The target was the regulatory protein RecX from Desulfuromonas sp.

Target sequence: MRNSRSTESDPRAAALRLLTGRDRSEAEVQKKLLQFGFSAEQAEDARNYCREYGYLDDQRYALDRARMLIRSGCGVGAKVLLDLRRRGIEESMAQAALAQAGEEFDTLALLQEQLERRFPGFDYRRANDKLKRRVVSYFQRRGYLLDQIFSVLHGNGESS

Starting minibinder: SPMEQILTVLEELEKKGEKGAVDERLKENPDINRKLLREARGPGRKELREIAEKFFESKDFDEKIELAKEYLKTHKRIRKEEEKEEKKN

Co-folded model of the target and the binder:
């Protein structure tokens, strides 16, 4: 059964149309083409075509996605890897993208900036245990490692 | 711009009588193709996306030339509109 969007009989044209709207991973394009009613072979052909012309590039997609997540404060480290996995990015490629994107940012400086913005006036030496746990959990959920978190928290009160 | 670079390549091929080589020449510069698609994205740029789609889908060399020129004219118009809107802010 054709889906409501697909009057297109050419899988290459369908893939191109998806990619002119926004950047997408290979896995997303594959899924969409199958949903439109194309065979797995047709979807593979369309993806090969798009890859040859540079319209699809999972390596670039992963890198750009990682940069965006880190820059926006949505996540670092394992959080970025989880996001890329959800997008269908192969594990070794996701690791490479994270490594490259991470080198472009001062992770501790980003943590410091977020700390000041989200928890203004936070003083590690003065905070009660409940507040300390809340702050640590906040950054752990974003993928920061404990040593990174405490490096900044102790530096905020100086001495680590 | 990406389309200016592409148009230059197309005009070179036309002058040399090598219209059949267009696909291979476009594949030689995948970054340019990707940048063109990214340029056409965003609010107010639907017309650019439609022209770019037709450009890449077209199998007629002369049509590709005309679509490339149409894209450049449309992009210039849209940029002037965007500049006027930015100055109001």
């Amino acid at each position: 059964m054709r889906n409501s969007r697909s009057t297109e009989s050419d899988p290459r044209a369908a893939a191109l149309r998806l990619l002119t709207g926004r950047d997408r991973s290979e896995a997303e394009v594959q899924k969409k083409l199958l949903q439109f009613g194309f065979s797995a072979e047709q979807a593979e052909d369309a993806r090969n075509y798009c890859r040859e012309y540079g319209y699809l590039d999972d390596q670039r997609y992963a890198l750009d996605r990682a940069r965006m997540l880190i820059r926006s404060g949505c996540g670092v480290g394992a959080k970025v890897l989880l996001d890329l996995r959800r997008r269908g990015i192969e594990e070794s490629m996701a690791q490479a993208a994270l490594a490259q994107a991470g080198e472009e940012f001062d992770t501790l400086a980003l943590l410091q900036e977020q700390l000041e913005r989200r928890f203004p006036g936070f003083d590690y030496r003065r905070a009660n245990d409940k507040l300390k746990r809340r702050v640590v959990s906040y950054f752990q959920r974003r993928g920061y490692l404990l040593d990174q978190i405490f490096s900044v928290l102790h530096g905020n009160g100086e001495s680590s | 711009s990406p389309m200016e670079q592409i148009l230059t390549v197309l005009e070179e091929l036309e002058k040399k009588g090598e219209k059949g080589a267009v696909d291979e020449r476009l594949k030689e510069n995948p970054d340019i193709n990707r940048k063109l698609l990214r340029e056409a994205r965003g609010p107010g740029r639907k017309e650019l996306r439609e022209i770019a789609e037709k450009f890449f889908e077209s199998k007629d060399f002369d049509e590709k030339i005309e679509l490339a020129k149409e894209y450049l004219k449309t992009h210039k118009r849209i940029r002037k509109e965007e500049e006027k809107e930015e100055k109001k802010n």

All structures and changes in binding came from a computational model that scored predicted interfaces, and none was measured.

The first mutant, with tryptophan in place of Lys27 in binder helix 2, was far inferior by the score to the template (the best design so far, here the starting one). Lys27 had rested against target Glu52 and Tyr53, forming a salt bridge with the glutamate. The mutant could not be placed reliably on the target, perhaps because tryptophan removed the charge and added a bulky ring.

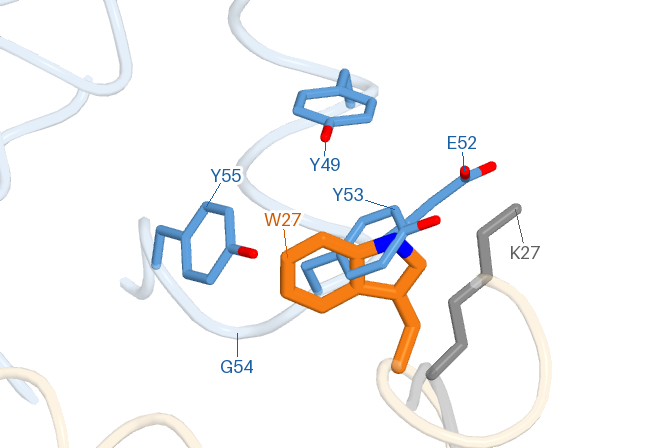
Tryptophan (orange) in place of binder Lys27 (gray), laid onto the template's pose, near target Glu52, Tyr53 and Tyr55 (blue). The close-ups each come from a single predicted structure, whose polar contacts are dashed; the text goes by what most predictions agree on, which may be fewer bonds.

Methionine in place of Gly44, in a binder loop, made the design superior by the score. Neither residue kept steady contact with the target, so the contacts did not explain the gain. This mutant became the template.

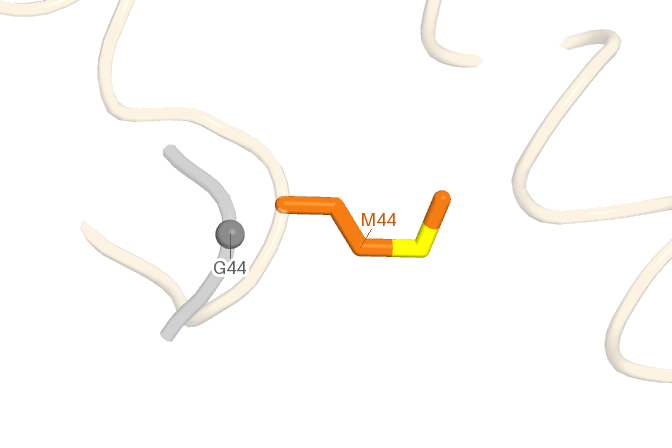
Methionine in place of binder Gly44, with no target residue close enough to draw.

A mutant combining leucine in place of Pro30 (helix 3), lysine in place of Arg49 and leucine in place of Phe56 (both helix 4) was far inferior by the score. Pro30 had only grazed target Glu52, Tyr53 and Gly54, while Arg49 had lain against target Thr20 and Phe56 against target Tyr55. No dependable binding pose emerged, and the loss could not be assigned to any one edit.

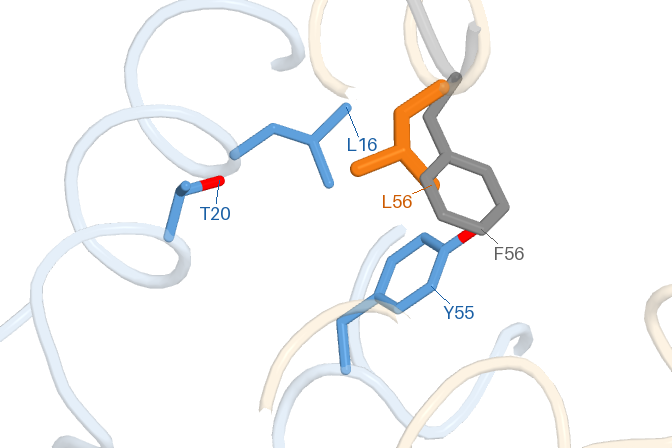
Leucine in place of binder Phe56, with target Leu16, Thr20 and Tyr55.

With methionine in place of Phe56, the binder was superior by the score. Met56 kept the contact with target Tyr55, reached target Leu16 and made a backbone hydrogen bond to target Tyr49. Binder Leu37 also gained contact with target Leu19 and Thr20, although binder Arg41 lost touch with target Gly21. A flexible, unbranched side chain may have fitted this hydrophobic patch better than a rigid ring. The edit was carried forward.

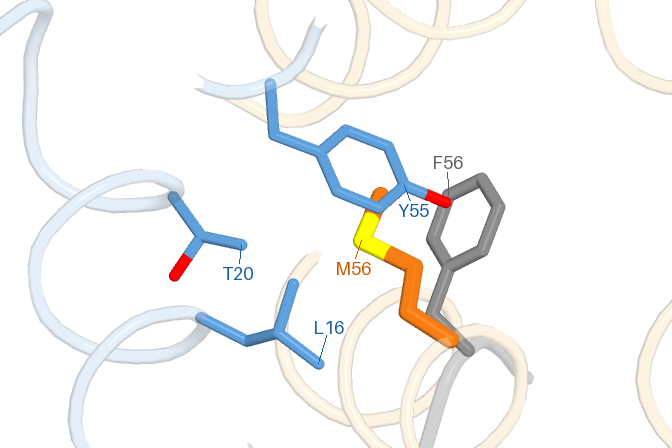
Methionine in place of binder Phe56, with target Leu16, Thr20 and Tyr55.

Asparagine in place of Lys35, in helix 3, left the score essentially unchanged. Neither side chain engaged the target steadily, and renewed contact between binder Arg41 and target Gly21 brought no evident benefit. The template was retained.

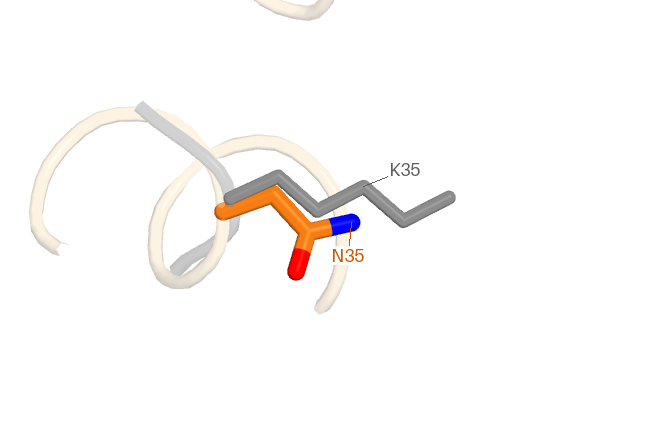
Asparagine in place of binder Lys35, with no target residue near enough to show.

Phenylalanine in place of binder Asp23 (helix 2), glutamate in place of Arg34 (helix 3) and valine in place of Arg41 (a loop) together gave a mutant far inferior by the score. The binder's Asp23 had hydrogen-bonded to target Tyr53, and Arg34 had formed a salt bridge with target Asp57. Arg41 had hydrogen-bonded to the backbone of target Leu19 and Thr20 and paired with the target's own Asp23. The mutant had no reliable pose, plausibly because the new side chains could not reproduce these polar links.

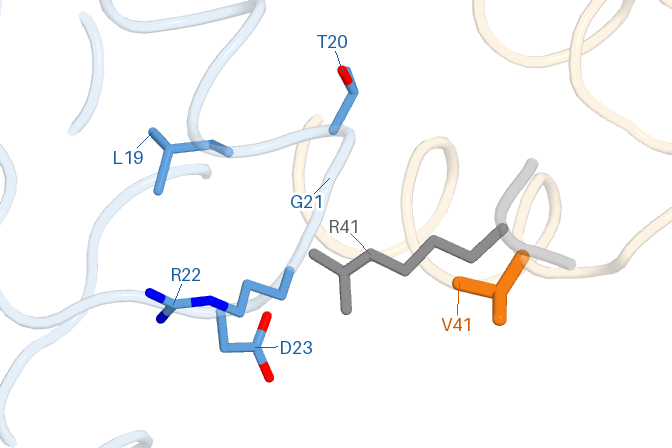
Valine in place of binder Arg41, laid onto the template's pose, with target Leu19 through Asp23.

The next mutant carried threonine in place of Pro30, glutamate in place of Arg38 (helix 3) and lysine in place of Arg41, and was inferior by the score. Thr30 sat more closely against target Tyr53 and Gly54, but Glu38 lost the arginine's salt bridges to target Asp23 and Asp64, which would be expected to repel it. Lys41 still touched target Arg22, yet lacked the backbone hydrogen bonds and salt bridge of Arg41. Binder Leu37 also lost contact with target Leu19, and binder Glu53 its salt bridge to target Arg17. The share of each edit was unresolved.

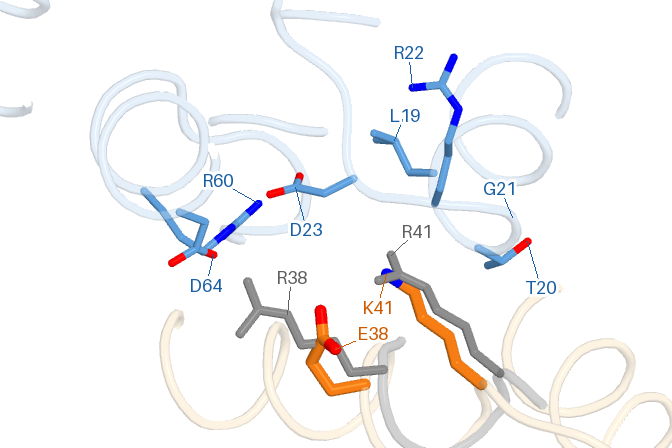
Lysine in place of binder Arg41 and glutamate in place of Arg38, with target Leu19 through Asp23, Arg60 and Asp64.

Lysine in place of Glu83, in helix 5, was level with the template by the score and was not adopted. The position had no steady target contact with either charge. The salt bridge from binder Glu53 to target Arg17 disappeared, suggesting that it was dispensable.

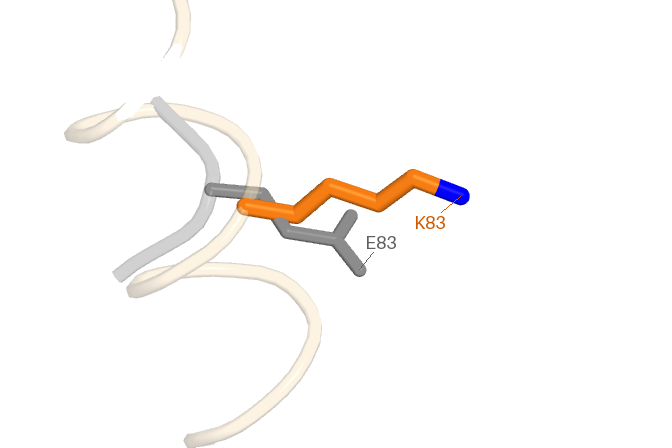
Lysine in place of binder Glu83, with no target residue within drawing range.

Tested alone, glutamate in place of Arg34 was far inferior by the score. The arginine had hydrogen-bonded to the backbone of target Gly54, paired with target Asp57 and lain against target Arg60 despite their like charges. With glutamate, the binder could not be positioned with confidence. Losing the hydrogen-bond donor and bringing an acid toward Asp57 probably outweighed any attraction to Arg60.

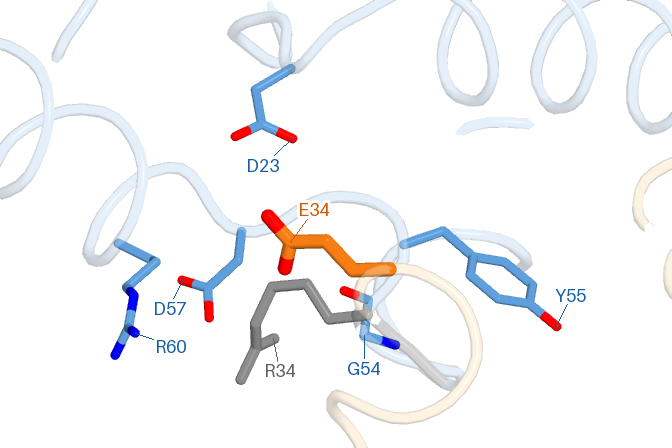
Glutamate in place of binder Arg34, laid onto the template's pose, near target Gly54, Asp57 and Arg60.

When lysine in place of Leu26 (helix 2), histidine in place of Lys27 and glutamine in place of Arg38 were combined, the result was far inferior by the score. None of the new residues held steady contact with the target. Gone were the packing of Leu26 and Lys27 against target Tyr53 and the salt bridges to target Glu52, Asp23 and Asp64, while binder Asp23, Leu37 and Arg41 also lost contacts. The damage may have been cumulative, since separate parts of the interface changed at once.

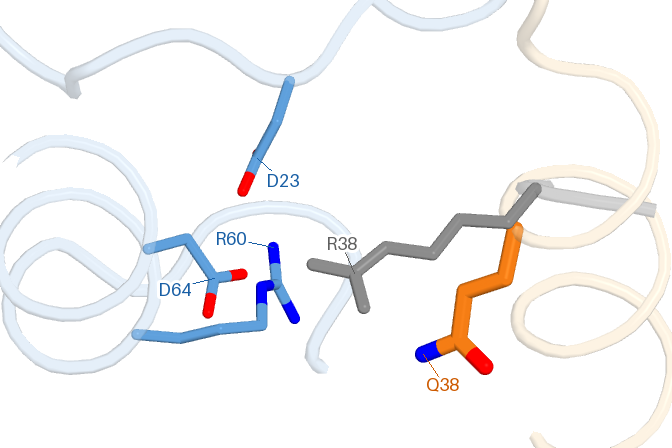
Glutamine in place of binder Arg38, with target Asp23, Arg60 and Asp64.

A mutant with lysine in place of Arg38, leucine in place of Met56 and alanine in place of Glu57 (helix 4) proved inferior by the score. Although still positive, Lys38 did not keep the salt bridges to target Asp23 and Asp64, perhaps for want of arginine's reach and broad guanidinium group. Leu56 still met target Leu16 and Tyr55 but lacked the hydrogen bond to Tyr49, and Ala57 only brushed target Ala13, against which Glu57 had rested. Elsewhere, binder Lys59 gained a salt bridge to target Asp10, while binder Arg41 lost its own to target Asp23. No single cause was isolated.

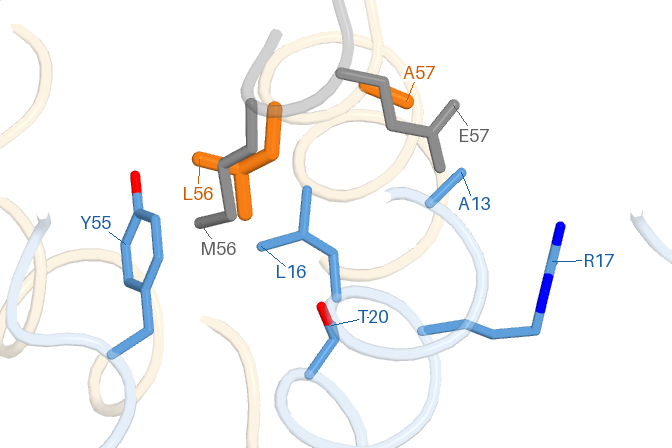
Leucine in place of binder Met56 and alanine in place of Glu57, near target Ala13, Leu16 and Tyr55.

Glycine in place of Arg41 rendered the binder inferior by the score. Lacking a side chain, the residue merely skimmed target Thr20 and Gly21, giving up the hydrogen bonds to the target backbone, the packing against target Arg22 and the salt bridge to target Asp23. Binder Arg38 also lost its bridge to that aspartate, so Arg41 may have helped hold this region in position.

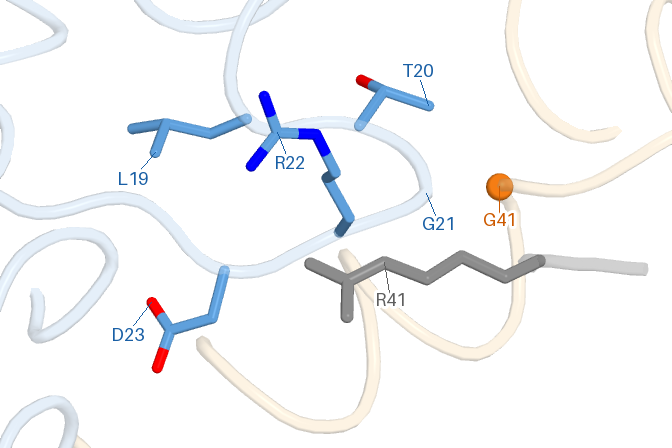
Glycine in place of binder Arg41, with target Leu19 through Asp23.

With glutamate in place of Leu72, in helix 5, the score was comparable to the template's. Neither residue had lasting contact with the target, and added packing between binder Arg41 and target Asp23 made no apparent difference. The edit was not kept.

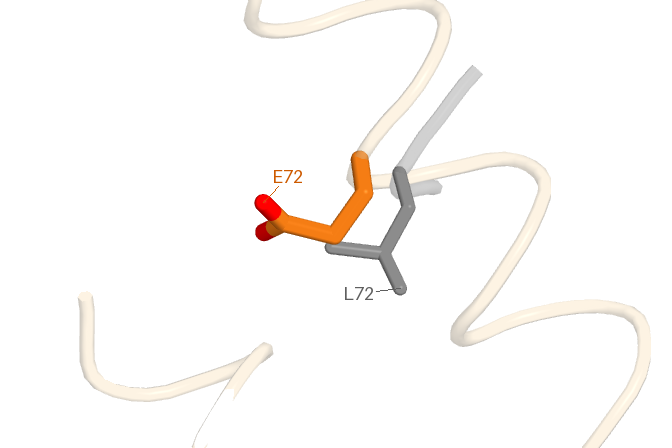
Glutamate in place of binder Leu72, with no target residue close enough to appear.

Alanine in place of Val22 (helix 2), phenylalanine in place of Leu37 (helix 3) and leucine in place of Glu57 produced a mutant superior by the score. Position 22 had no steady target contact before or after. Phe37 kept the leucine's contacts with target Leu19, Thr20 and Tyr55 and added Leu16. Leu57 lay against target Arg12, Ala13 and Leu16, replacing an acid that had sat near target Glu8. Binder Glu53 also reached target Leu16 and binder Met56 reached target Tyr53, although binder Asp23 lost its hydrogen bond to that tyrosine. Fuller hydrophobic packing and less charge repulsion were plausible causes, but no edit was tested alone. All three entered the template.

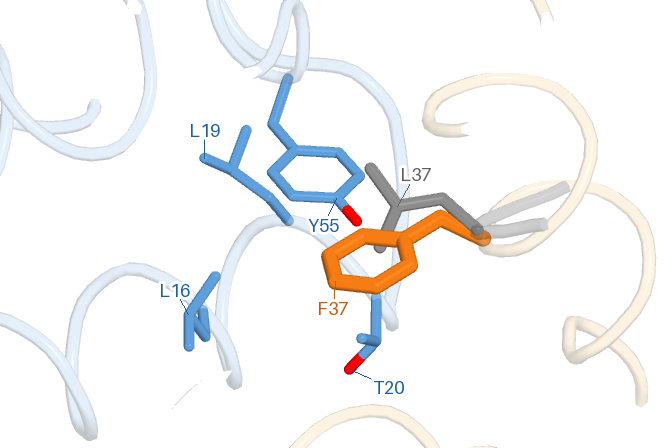
Phenylalanine in place of binder Leu37, with target Leu16, Leu19, Thr20 and Tyr55.

Phenylalanine in place of Leu26 was far inferior by the score. Whereas leucine had rested on target Tyr53, the ring found no steady contact. Binder Arg34 also lost its hydrogen bond to target Gly54, and binder Arg38 its salt bridges to target Asp23 and Asp64, suggesting that a poor fit here shifted the binder more widely.

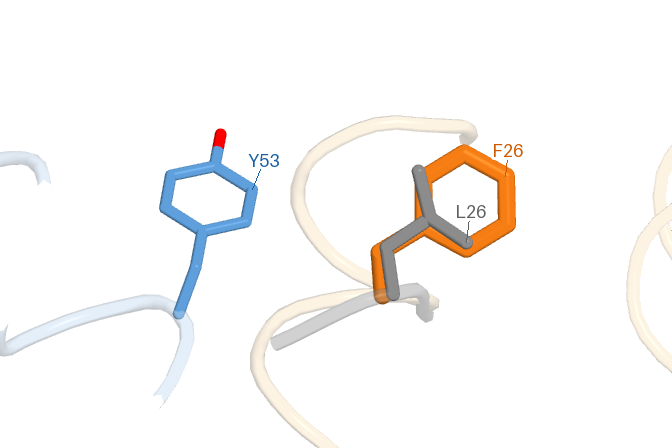
Phenylalanine in place of binder Leu26, with target Tyr53.

The best design overall carried Ala22, Phe37, Met44, Met56 and Leu57. It was far superior to the starting design by the score, and its interface was predicted with confidence.

Final sequence: SPMEQILTVLEELEKKGEKGAADERLKENPDINRKLFREARGPMRKELREIAEKFMLSKDFDEKIELAKEYLKTHKRIRKEEEKEEKKN

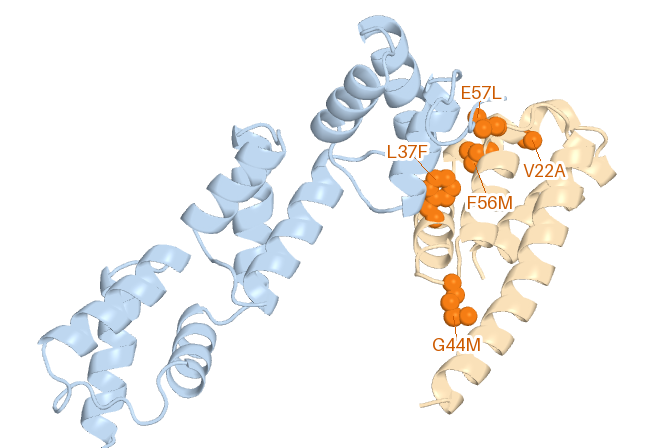
The final complex, with the target in pale blue, the binder in pale orange and side chains that differ from the start as orange spheres.

Overall, the predictions favored a binder that covered the target's hydrophobic surface around Ala13, Leu16, Leu19 and Tyr55, here with phenylalanine at binder position 37, flexible methionine at 56 and leucine at 57, while Leu26 rested on target Tyr53. Around this patch they favored positive side chains facing the target's acids: Lys27 for Glu52, Arg34 for Asp57, Arg38 for Asp23 and Asp64, and Arg41 for Asp23. Binder Arg34 and Arg41 also hydrogen-bonded to the target backbone, and lysine at 38 or 41, tested only alongside other edits, did not reproduce arginine's polar contacts. Methionine was favored at 44 for no visible reason, whereas the edits at 35, 72 and 83 made little difference. The clearest things to avoid, for predicted binding, were large aromatic rings at 26 or 27, a negative charge at 34 and removal of the side chain at 41.